Client: The target is a bacterial Fe(2+)-trafficking protein, with this sequence: MEKTPQSVPQLCPRCSTRPAGLSRPPFRGALGEEIQRRVCPPCWDEWKRAEVMVINELKLNFMEPTSQEILTAHMREFLGFDQPAAPGVR

The starting binder is a nanobody: QVQLQESGGGLVQPGGSLRLSCAASGRISDHNYMSWFRQAPGKEREFVATASSSDGLTFYADSVQGRFTVSRDNAKNTVYLQMNSLKPEDTAVYYCAILDIGDGGKYYFYWGQGTQVTVSS

Folding the sequences together gives this model.
Amino acid sequence: MEKTPQSVPQLCPRCSTRPAGLSRPPFRGALGEEIQRRVCPPCWDEWKRAEVMVINELKLNFMEPTSQEILTAHMREFLGFDQPAAPGVR
Amino acid sequence: QVQLQESGGGLVQPGGSLRLSCAASGRISDHNYMSWFRQAPGKEREFVATASSSDGLTFYADSVQGRFTVSRDNAKNTVYLQMNSLKPEDTAVYYCAILDIGDGGKYYFYWGQGTQVTVSS
């Protein structure tokens, strides 16, 4: 059985130009580890800036359970985490 | 539990300056934002400024850009708002707030009780 190591540069899904990777996860847990592996530092900084504005514009109250889900969904969309591969040319 | 204590509000003439402080007590994570919001009578609360706990990021509402400066002292868990060139429309109750992002990406939001700023001649 043959093992083929993959040494492919992983690019940040938001910018598509910079290498993915933070020096440490922003928080513990599976989402924090996913962010650490997939996001470049400048795009993470962009999300941190946008995060406060999203909270203010949506008037989120974190005593409500849906506020966490709303923010997480915005973050994943902003970072391109769940974006399907672009369709090919016909 | 996180508790917030604002101070520094008061009465000032147009064109004057005030400096607000907000000290946090209790445990907060390394990933947080300390922010200022304000609410004038009969109006919705609006964002004023925020300072990230790391990397020096700050954000301002357009209405205060260039006149207000937010800063923080992480060793004291204290955020400051330097308000210059004050206008009557800056009259409001100013609230300190912390958005703390903990384990699992879970968000905790804390409000202070507010401090009155009145700008009038």
């Amino acid at each position: 059985m043959e093992k083929t190591p993959q040494s492919v540069p992983q690019l940040c899904p938001r910018c598509s130009t910079r290498p993915a990777g933070l020096s440490r996860p922003p928080f513990r847990g599976a989402l924090g580890e996913e962010i650490q592996r997939r996001v470049c530092p400048p795009c993470w900084d962009e999300w941190k800036r946008a995060e406060v504005m999203v909270i203010n514009e949506l008037k989120l109250n974190f005593m409500e359970p849906t506020s966490q889900e709303i923010l997480t969904a915005h973050m994943r969309e902003f970072l391109g985490f769940d974006q399907p591969a672009a369709p090919g040319v016909r | 539990q996180v508790q917030l204590q604002e101070s520094g509000g008061g009465l000032v003439q147009p064109g004057g300056s005030l400096r607000l402080s907000c000290a946090a007590s209790g445990r907060i994570s390394d990933h947080n934002y300390m922010s200022w919001f304000r609410q004038a009578p009969g109006k919705e609360r609006e964002f004023v400024a925020t300072a990230s706990s790391s990397d020096g990021l700050t954000f301002y509402a357009d209405s205060v850009q260039g006149r207000f400066t937010v800063s923080r002292d992480n060793a004291k868990n204290t955020v400051y708002l330097q308000m210059n060139s004050l206008k009557p429309e800056d009259t409001a109750v100013y609230y300190c707030a912390i958005l703390d992002i903990g384990d699992g990406g879970k968000y905790y939001f804390y409000w202070g009780q507010g401090t009155q700023v009145t700008v009038s001649s």

Where do they meet?

Consultant: Mostly on the target's helices, at Asp45, Lys48, Arg49, Glu51, Val52, Met53, Ile55, Asn56, Gln68 and Leu71. Its loops add Pro26, Phe27, Arg28, Lys59 and Phe62. The nanobody uses all three CDR loops and some framework, and is numbered sequentially rather than by an antibody scheme. All structures and binding effects here are computed, not measured.

Client: What does G105K do in the binder's CDR3?

Consultant: Predicted binding is weaker. Gly105 only grazes the target's Phe27, Arg28 and Gln68. Lysine adds length and positive charge, but the mutant has no reliable placement on the target, so the cause is unclear.

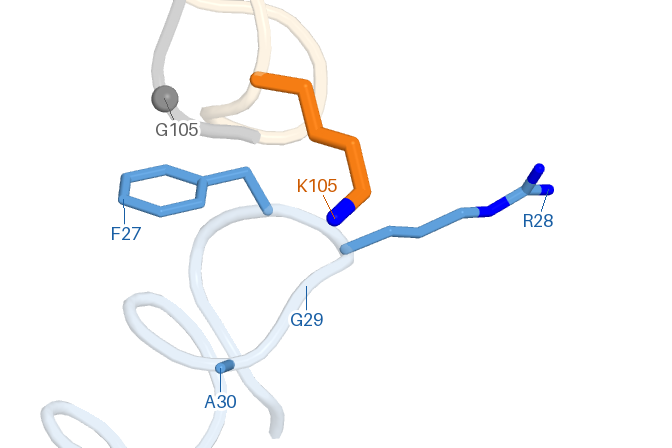
G105K overlaid on the earlier pose near target Phe27 and Arg28, with the old side chain gray, the new one orange and target residues blue. Each close-up shows one of several predicted models, with close polar atoms joined by dashes; the text counts only contacts that most of the models share.

Client: And D55Y, in CDR2?

Consultant: Predicted binding is unchanged. Asp55 forms a salt bridge with the target's Lys48 but sits near the like-charged Asp45. Tyrosine gives up the bridge and instead rests against Asp45, hydrogen bonding to it. The binder shifts, gaining CDR1 contacts with the target's Arg24, Pro26 and Phe27 while losing some with Arg28 and Val52. The changes seem to cancel, and we keep the starting design.

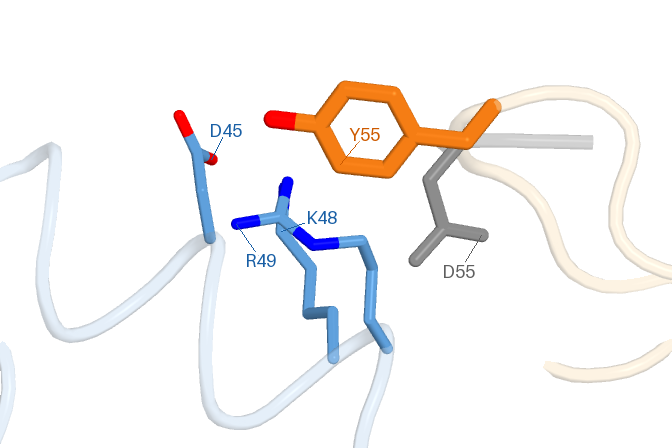
D55Y with target Asp45, Lys48 and Arg49, the old binder overlaid on the new pose.

Client: What about Y107N?

Consultant: This mutant is expected to be a weaker binder. Tyr107, in CDR3, lies against the target's Glu51, Phe62, Gln68 and Leu71, hydrogen bonding to Glu51 and, through its backbone, to Gln68. Asparagine is probably too small and polar to cover that partly hydrophobic patch, though its own placement is uncertain.

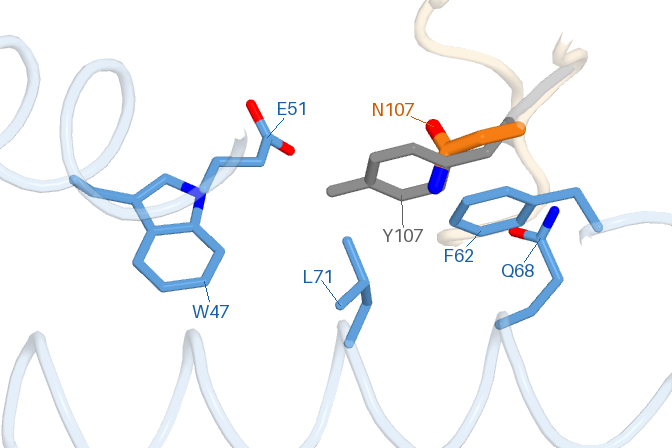
Y107N overlaid on the earlier pose, with target Glu51, Phe62, Gln68 and Leu71.

Client: How does S35D/G105R fare?

Consultant: Predicted binding is reduced, and no dependable pose emerges. The binder's Ser35, in CDR1, just brushes the target's Val52, where a charged aspartate could be poorly accommodated. With position 105 changing too, neither substitution can be singled out.

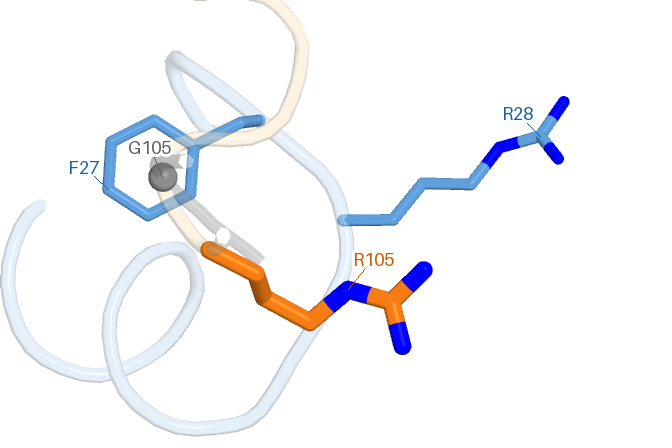
G105R overlaid on the earlier pose beside target Phe27 and Arg28.

Client: Suppose we make D103N/G105I?

Consultant: Predicted binding is weaker. The binder's Asp103 leans on the target's Arg28, and asparagine removes a charge that may complement it. Isoleucine adds branched bulk nearby in CDR3. Either could matter, but the modelled complex is too uncertain to tell.

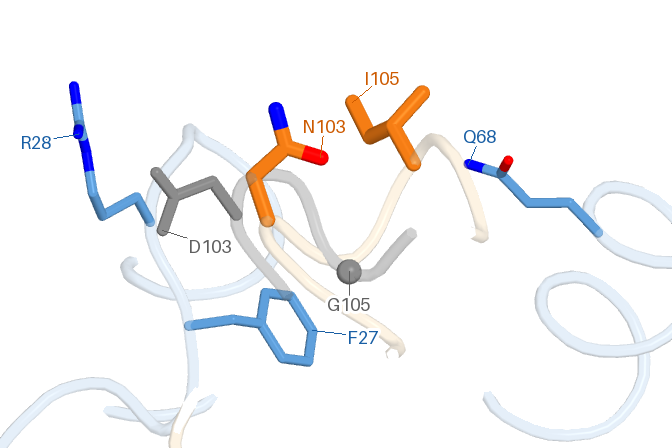
D103N/G105I with target Phe27, Arg28 and Gln68.

Client: What happens with G104T/G105P?

Consultant: The pair reduces predicted binding. The binder's Gly104 shares a backbone-to-backbone hydrogen bond with the target's Arg28. Threonine and proline both restrict backbone shape more than glycine, so together they may reshape the loop. There is no trustworthy pose to check that against.

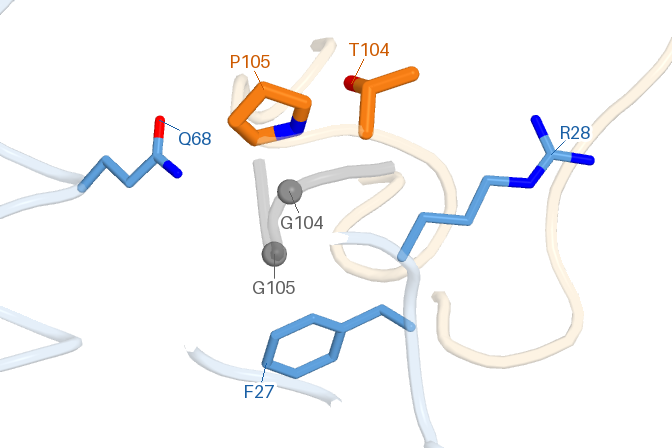
G104T/G105P near target Phe27, Arg28 and Gln68.

Client: And Y33I, in CDR1?

Consultant: Predicted binding stays about the same. Tyr33 rests on the target's Lys48 and Val52, hydrogen bonding to Glu51 and the Lys48 backbone. Isoleucine cannot make those bonds but fits against Glu51 and Val52. The binder's Thr50 leaves Val52, while its His31 now bonds to Glu51 and its Trp111 reaches the target's Met63, which may compensate. The starting sequence remains the best design so far.

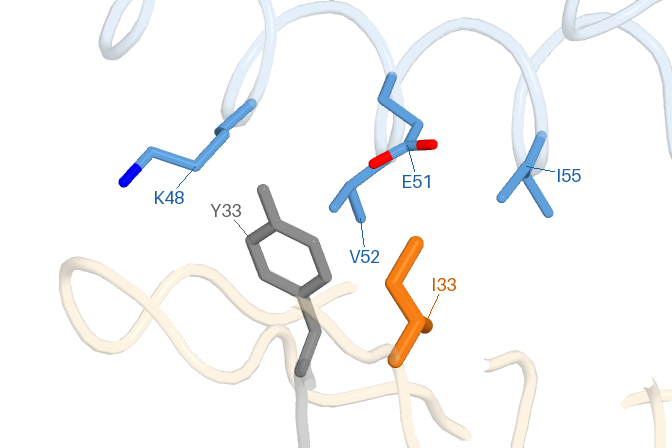
Y33I with target Lys48, Glu51, Val52 and Ile55.

Client: What about Y33N/Y107W?

Consultant: That is expected to be a weaker binder, with no credible pose. Both tyrosines hydrogen bond to the target's Glu51. Asparagine has a shorter reach, while tryptophan is bulkier and lacks the hydroxyl. Disturbing both may be costly, but this does not test tryptophan alone.

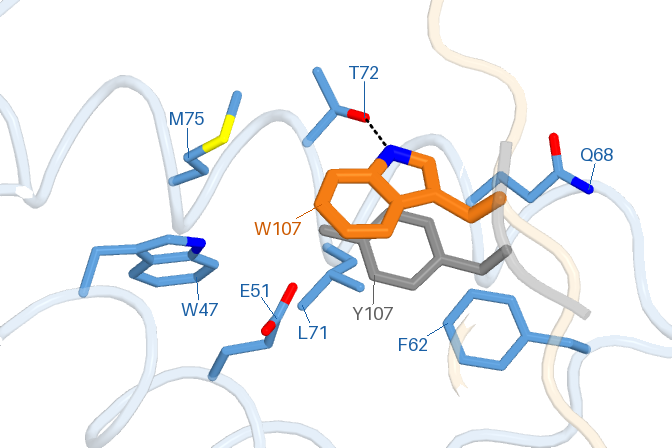
Y107W among target Trp47, Glu51, Phe62, Gln68 and Leu71.

Client: How about D55G/Y107P?

Consultant: Predicted binding is reduced, and the placement is unresolved. Glycine cannot form the salt bridge to the target's Lys48, while proline removes the aromatic ring from Phe62 and Leu71 and constrains CDR3. Since D55Y gives up that bridge without a net cost, I suspect position 107 more.

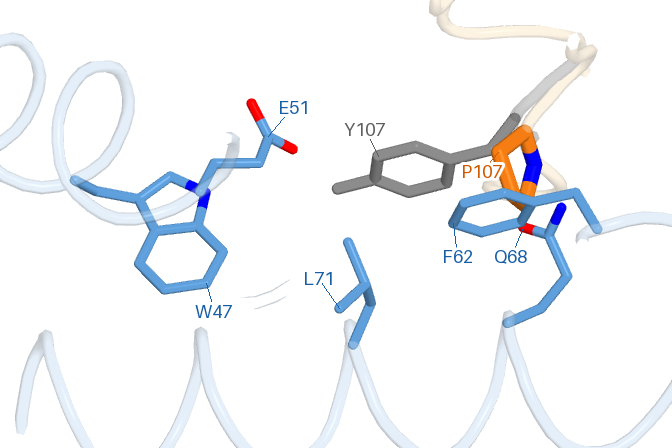
Y107P overlaid on the earlier pose beside target Glu51, Phe62, Gln68 and Leu71.

Client: And Y33L/Y107P?

Consultant: Again predicted binding is weaker, without a convincing pose. Neither new side chain can hydrogen bond to the target's Glu51. Proline is common to this mutant and the previous one, which adds to the suspicion, but leucine may contribute too.

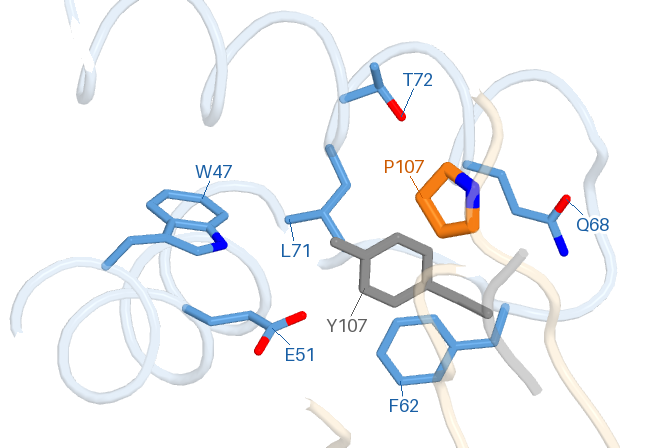
Y107P with target Glu51, Phe62, Gln68 and Leu71.

Client: What does G105N give?

Consultant: An expected weaker binder. Asparagine is neutral and modest in size, yet the binder no longer settles into a clear position. Gly105's light contacts with the target's Phe27, Arg28 and Gln68 don't explain that.

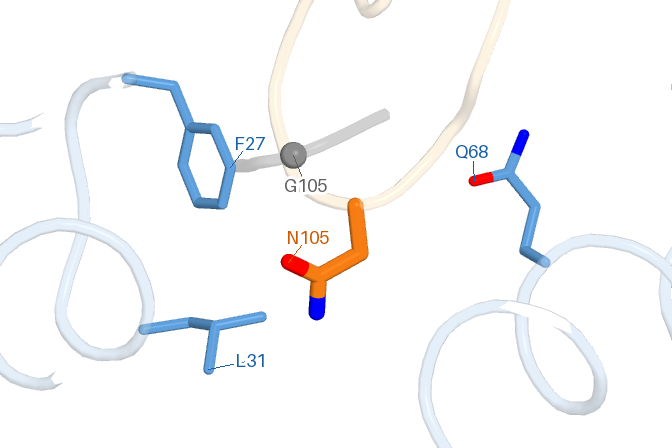
G105N overlaid on the earlier pose near target Phe27, Leu31 and Gln68.

Client: What about D30N/Y107Q?

Consultant: Predicted binding drops. The binder's Asp30, in CDR1, only skims the target's Arg24, so removing its charge looks like the smaller change. Glutamine offers hydrogen bonding but no ring to set against the target's Phe62 and Leu71. That reading is tentative, since the substitutions come together and the pose is unreliable.

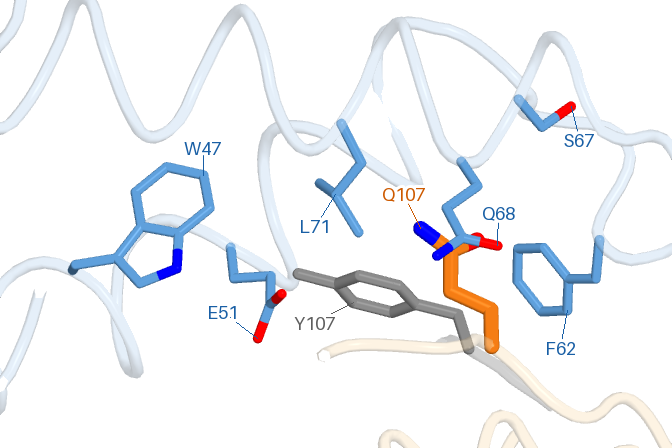
Y107Q with target Glu51, Phe62, Gln68 and Leu71.

Client: And F59P/D103S?

Consultant: This one is expected to bind more weakly, with no well-defined complex. The binder's Phe59, in CDR2, lies along the target's Arg49; proline removes that ring and may distort the strand. Serine at 103 is shorter and uncharged beside the target's Arg28. Their effects cannot be separated.

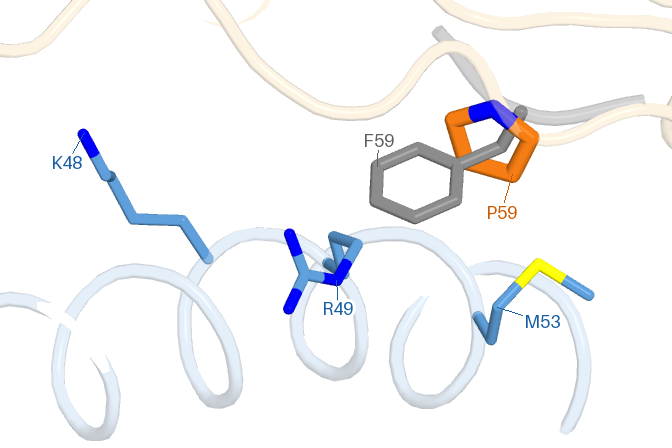
F59P overlaid on the earlier pose with target Lys48, Arg49 and Met53.

Client: What does Y33R/K106R do?

Consultant: Predicted binding is much stronger, making this the best design so far. Arg33 still lies against the target's Lys48 and replaces tyrosine's hydrogen bond to Glu51 with a salt bridge. Arg106, in CDR3, only brushes the target's Gln68, as lysine does. In the framework, Phe37 gains contact with the target's Val52, and Arg45 hydrogen bonds to Asn56. The binder's Thr50 and Leu57 lose their packing against Val52 and Arg49, respectively. The salt bridge is a plausible cause of the gain, but neither substitution is isolated. Both carry forward.

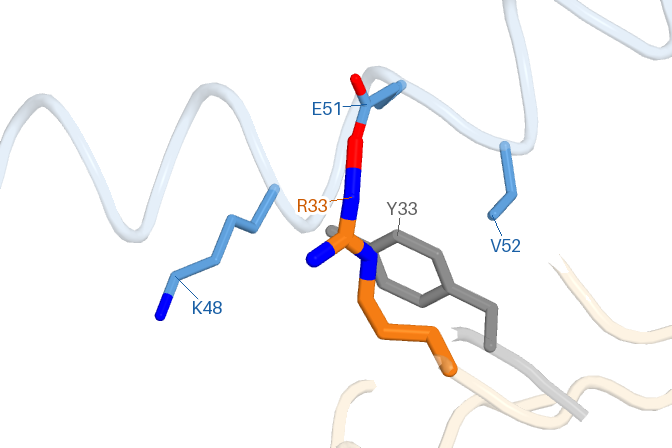
Y33R with target Lys48, Glu51 and Val52.

Client: From there, what about R33L?

Consultant: Predicted binding is far weaker, and the pose becomes uncertain. Leucine cannot form a salt bridge with the target's Glu51, which supports a real role for Arg33's charge and reach. Isoleucine is tolerated here in the starting design, but it only matches tyrosine, and the bar is now higher.

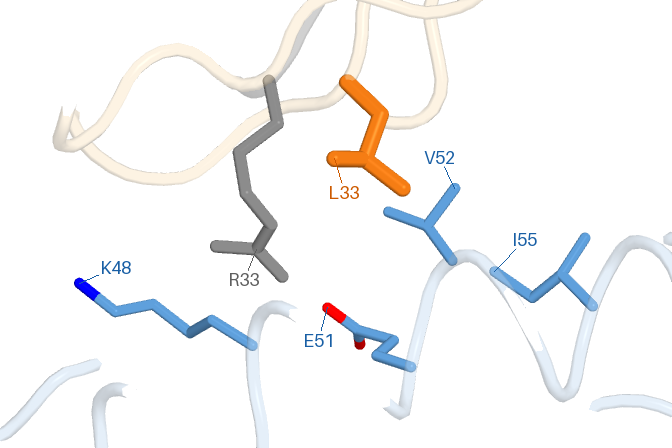
R33L near target Lys48, Glu51, Val52 and Ile55.

Client: And G105R on the best design so far?

Consultant: Predicted binding is improved. Glycine grazes the target's Phe27, Arg28 and Gln68, whereas arginine grazes only Gln68. The binder's Trp111 gains contact with the target's Asn56, while Ile101 leaves Phe27, and Asp103's packing and Gly104's backbone bond with Arg28 are lost. Those contacts don't readily explain the gain; CDR3 may simply settle differently. The earlier loss with S35D/G105R could therefore reflect Asp35 or the different background. We keep Arg105 alongside Arg33 and Arg106.

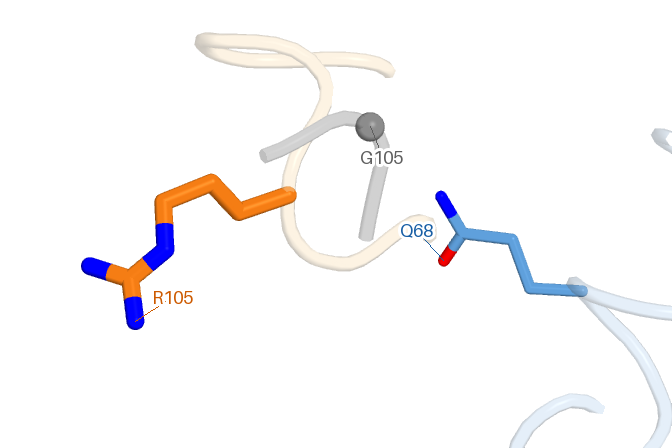
G105R beside target Gln68, the old binder overlaid on the new pose.

Client: What happens with R106E?

Consultant: It is expected to be a much weaker binder, with no dependable placement. Arg106 makes only glancing contact with the target's Phe62 and Gln68, which doesn't account for so large a loss. Reversing the charge may upset the loop's shape or the wider electrostatics.

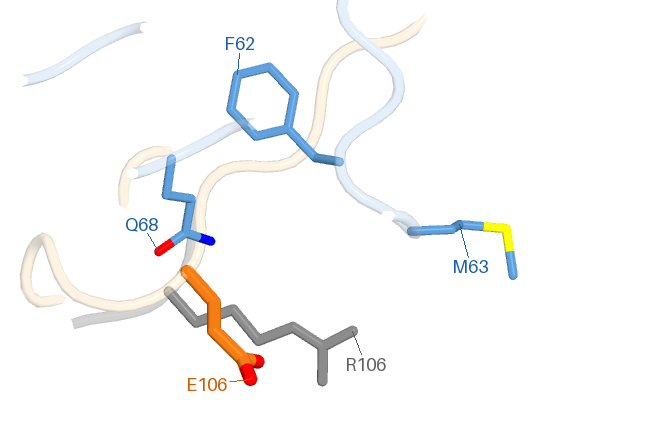
R106E near target Phe62, Met63 and Gln68.

Client: And L57I/Y107D?

Consultant: Predicted binding is greatly reduced, and the pose is in doubt. The binder's Leu57, in CDR2, is only just in reach of the target's Asp45 and Lys48, and isoleucine is a conservative replacement. Aspartate at 107 puts a short, charged group where a ring covers the target's Phe62, Gln68 and Leu71. That is the likelier cause, though it isn't tested alone.

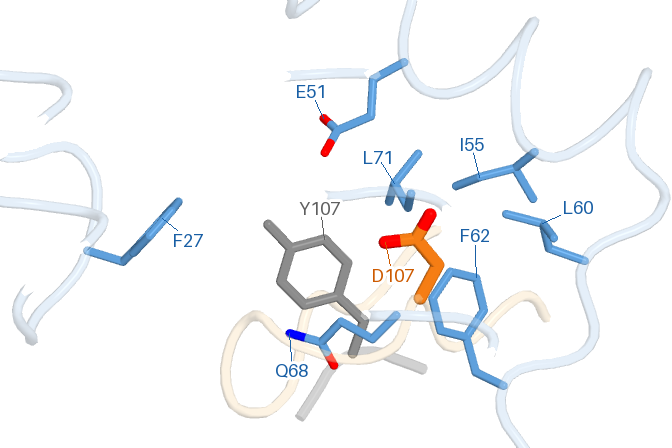
Y107D overlaid on the earlier pose with target Glu51, Phe62, Gln68 and Leu71.

Client: Which design comes out best overall?

Consultant: Y33R/G105R/K106R, which has a confidently modelled interface and is expected to be a much stronger binder than the start. Its sequence is: QVQLQESGGGLVQPGGSLRLSCAASGRISDHNRMSWFRQAPGKEREFVATASSSDGLTFYADSVQGRFTVSRDNAKNTVYLQMNSLKPEDTAVYYCAILDIGDGRRYYFYWGQGTQVTVSS

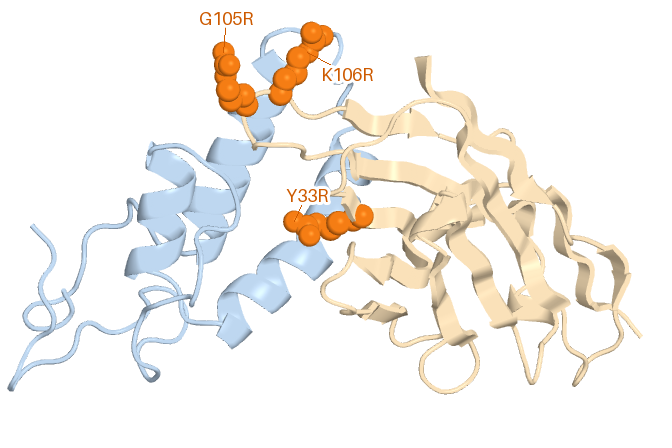
The final complex, with the target pale blue, the binder pale orange and the side chains that differ from the start as orange spheres.

Client: So what does this target want from a binder?

Consultant: The predictions favor a long, positively charged side chain at binder position 33, where arginine pairs with the target's Glu51. They also favor keeping Tyr107 against the target's Phe62, Gln68 and Leu71. Every mutant replacing it has weaker predicted binding, although only asparagine is tested alone.

Around these sits a largely hydrophobic surface. The binder's Phe37, Phe47, Leu99 and Phe109 together cover the target's Val52, Met53, Ile55 and Phe62, while its Phe59 lies along Asp45, Lys48 and Arg49. Hydrogen bonds join the binder's Arg45 to the target's Asn56, and the backbones of its Tyr60, Asp103 and Gly104 to Arg49, Arg28 and Gln68, respectively. Most of these roles are inferred from the model without a direct test.

At binder positions 105 and 106, the predictions favor arginine despite little direct contact, though Arg105 helps only in the Y33R/K106R background and Arg106 is never compared with lysine on its own. They argue against leucine in place of Arg33, glutamate at 106, small or polar replacements for Tyr107 and, in the starting design, lysine or asparagine at 105. Proline appears only in double mutants, but each is expected to be a weaker binder.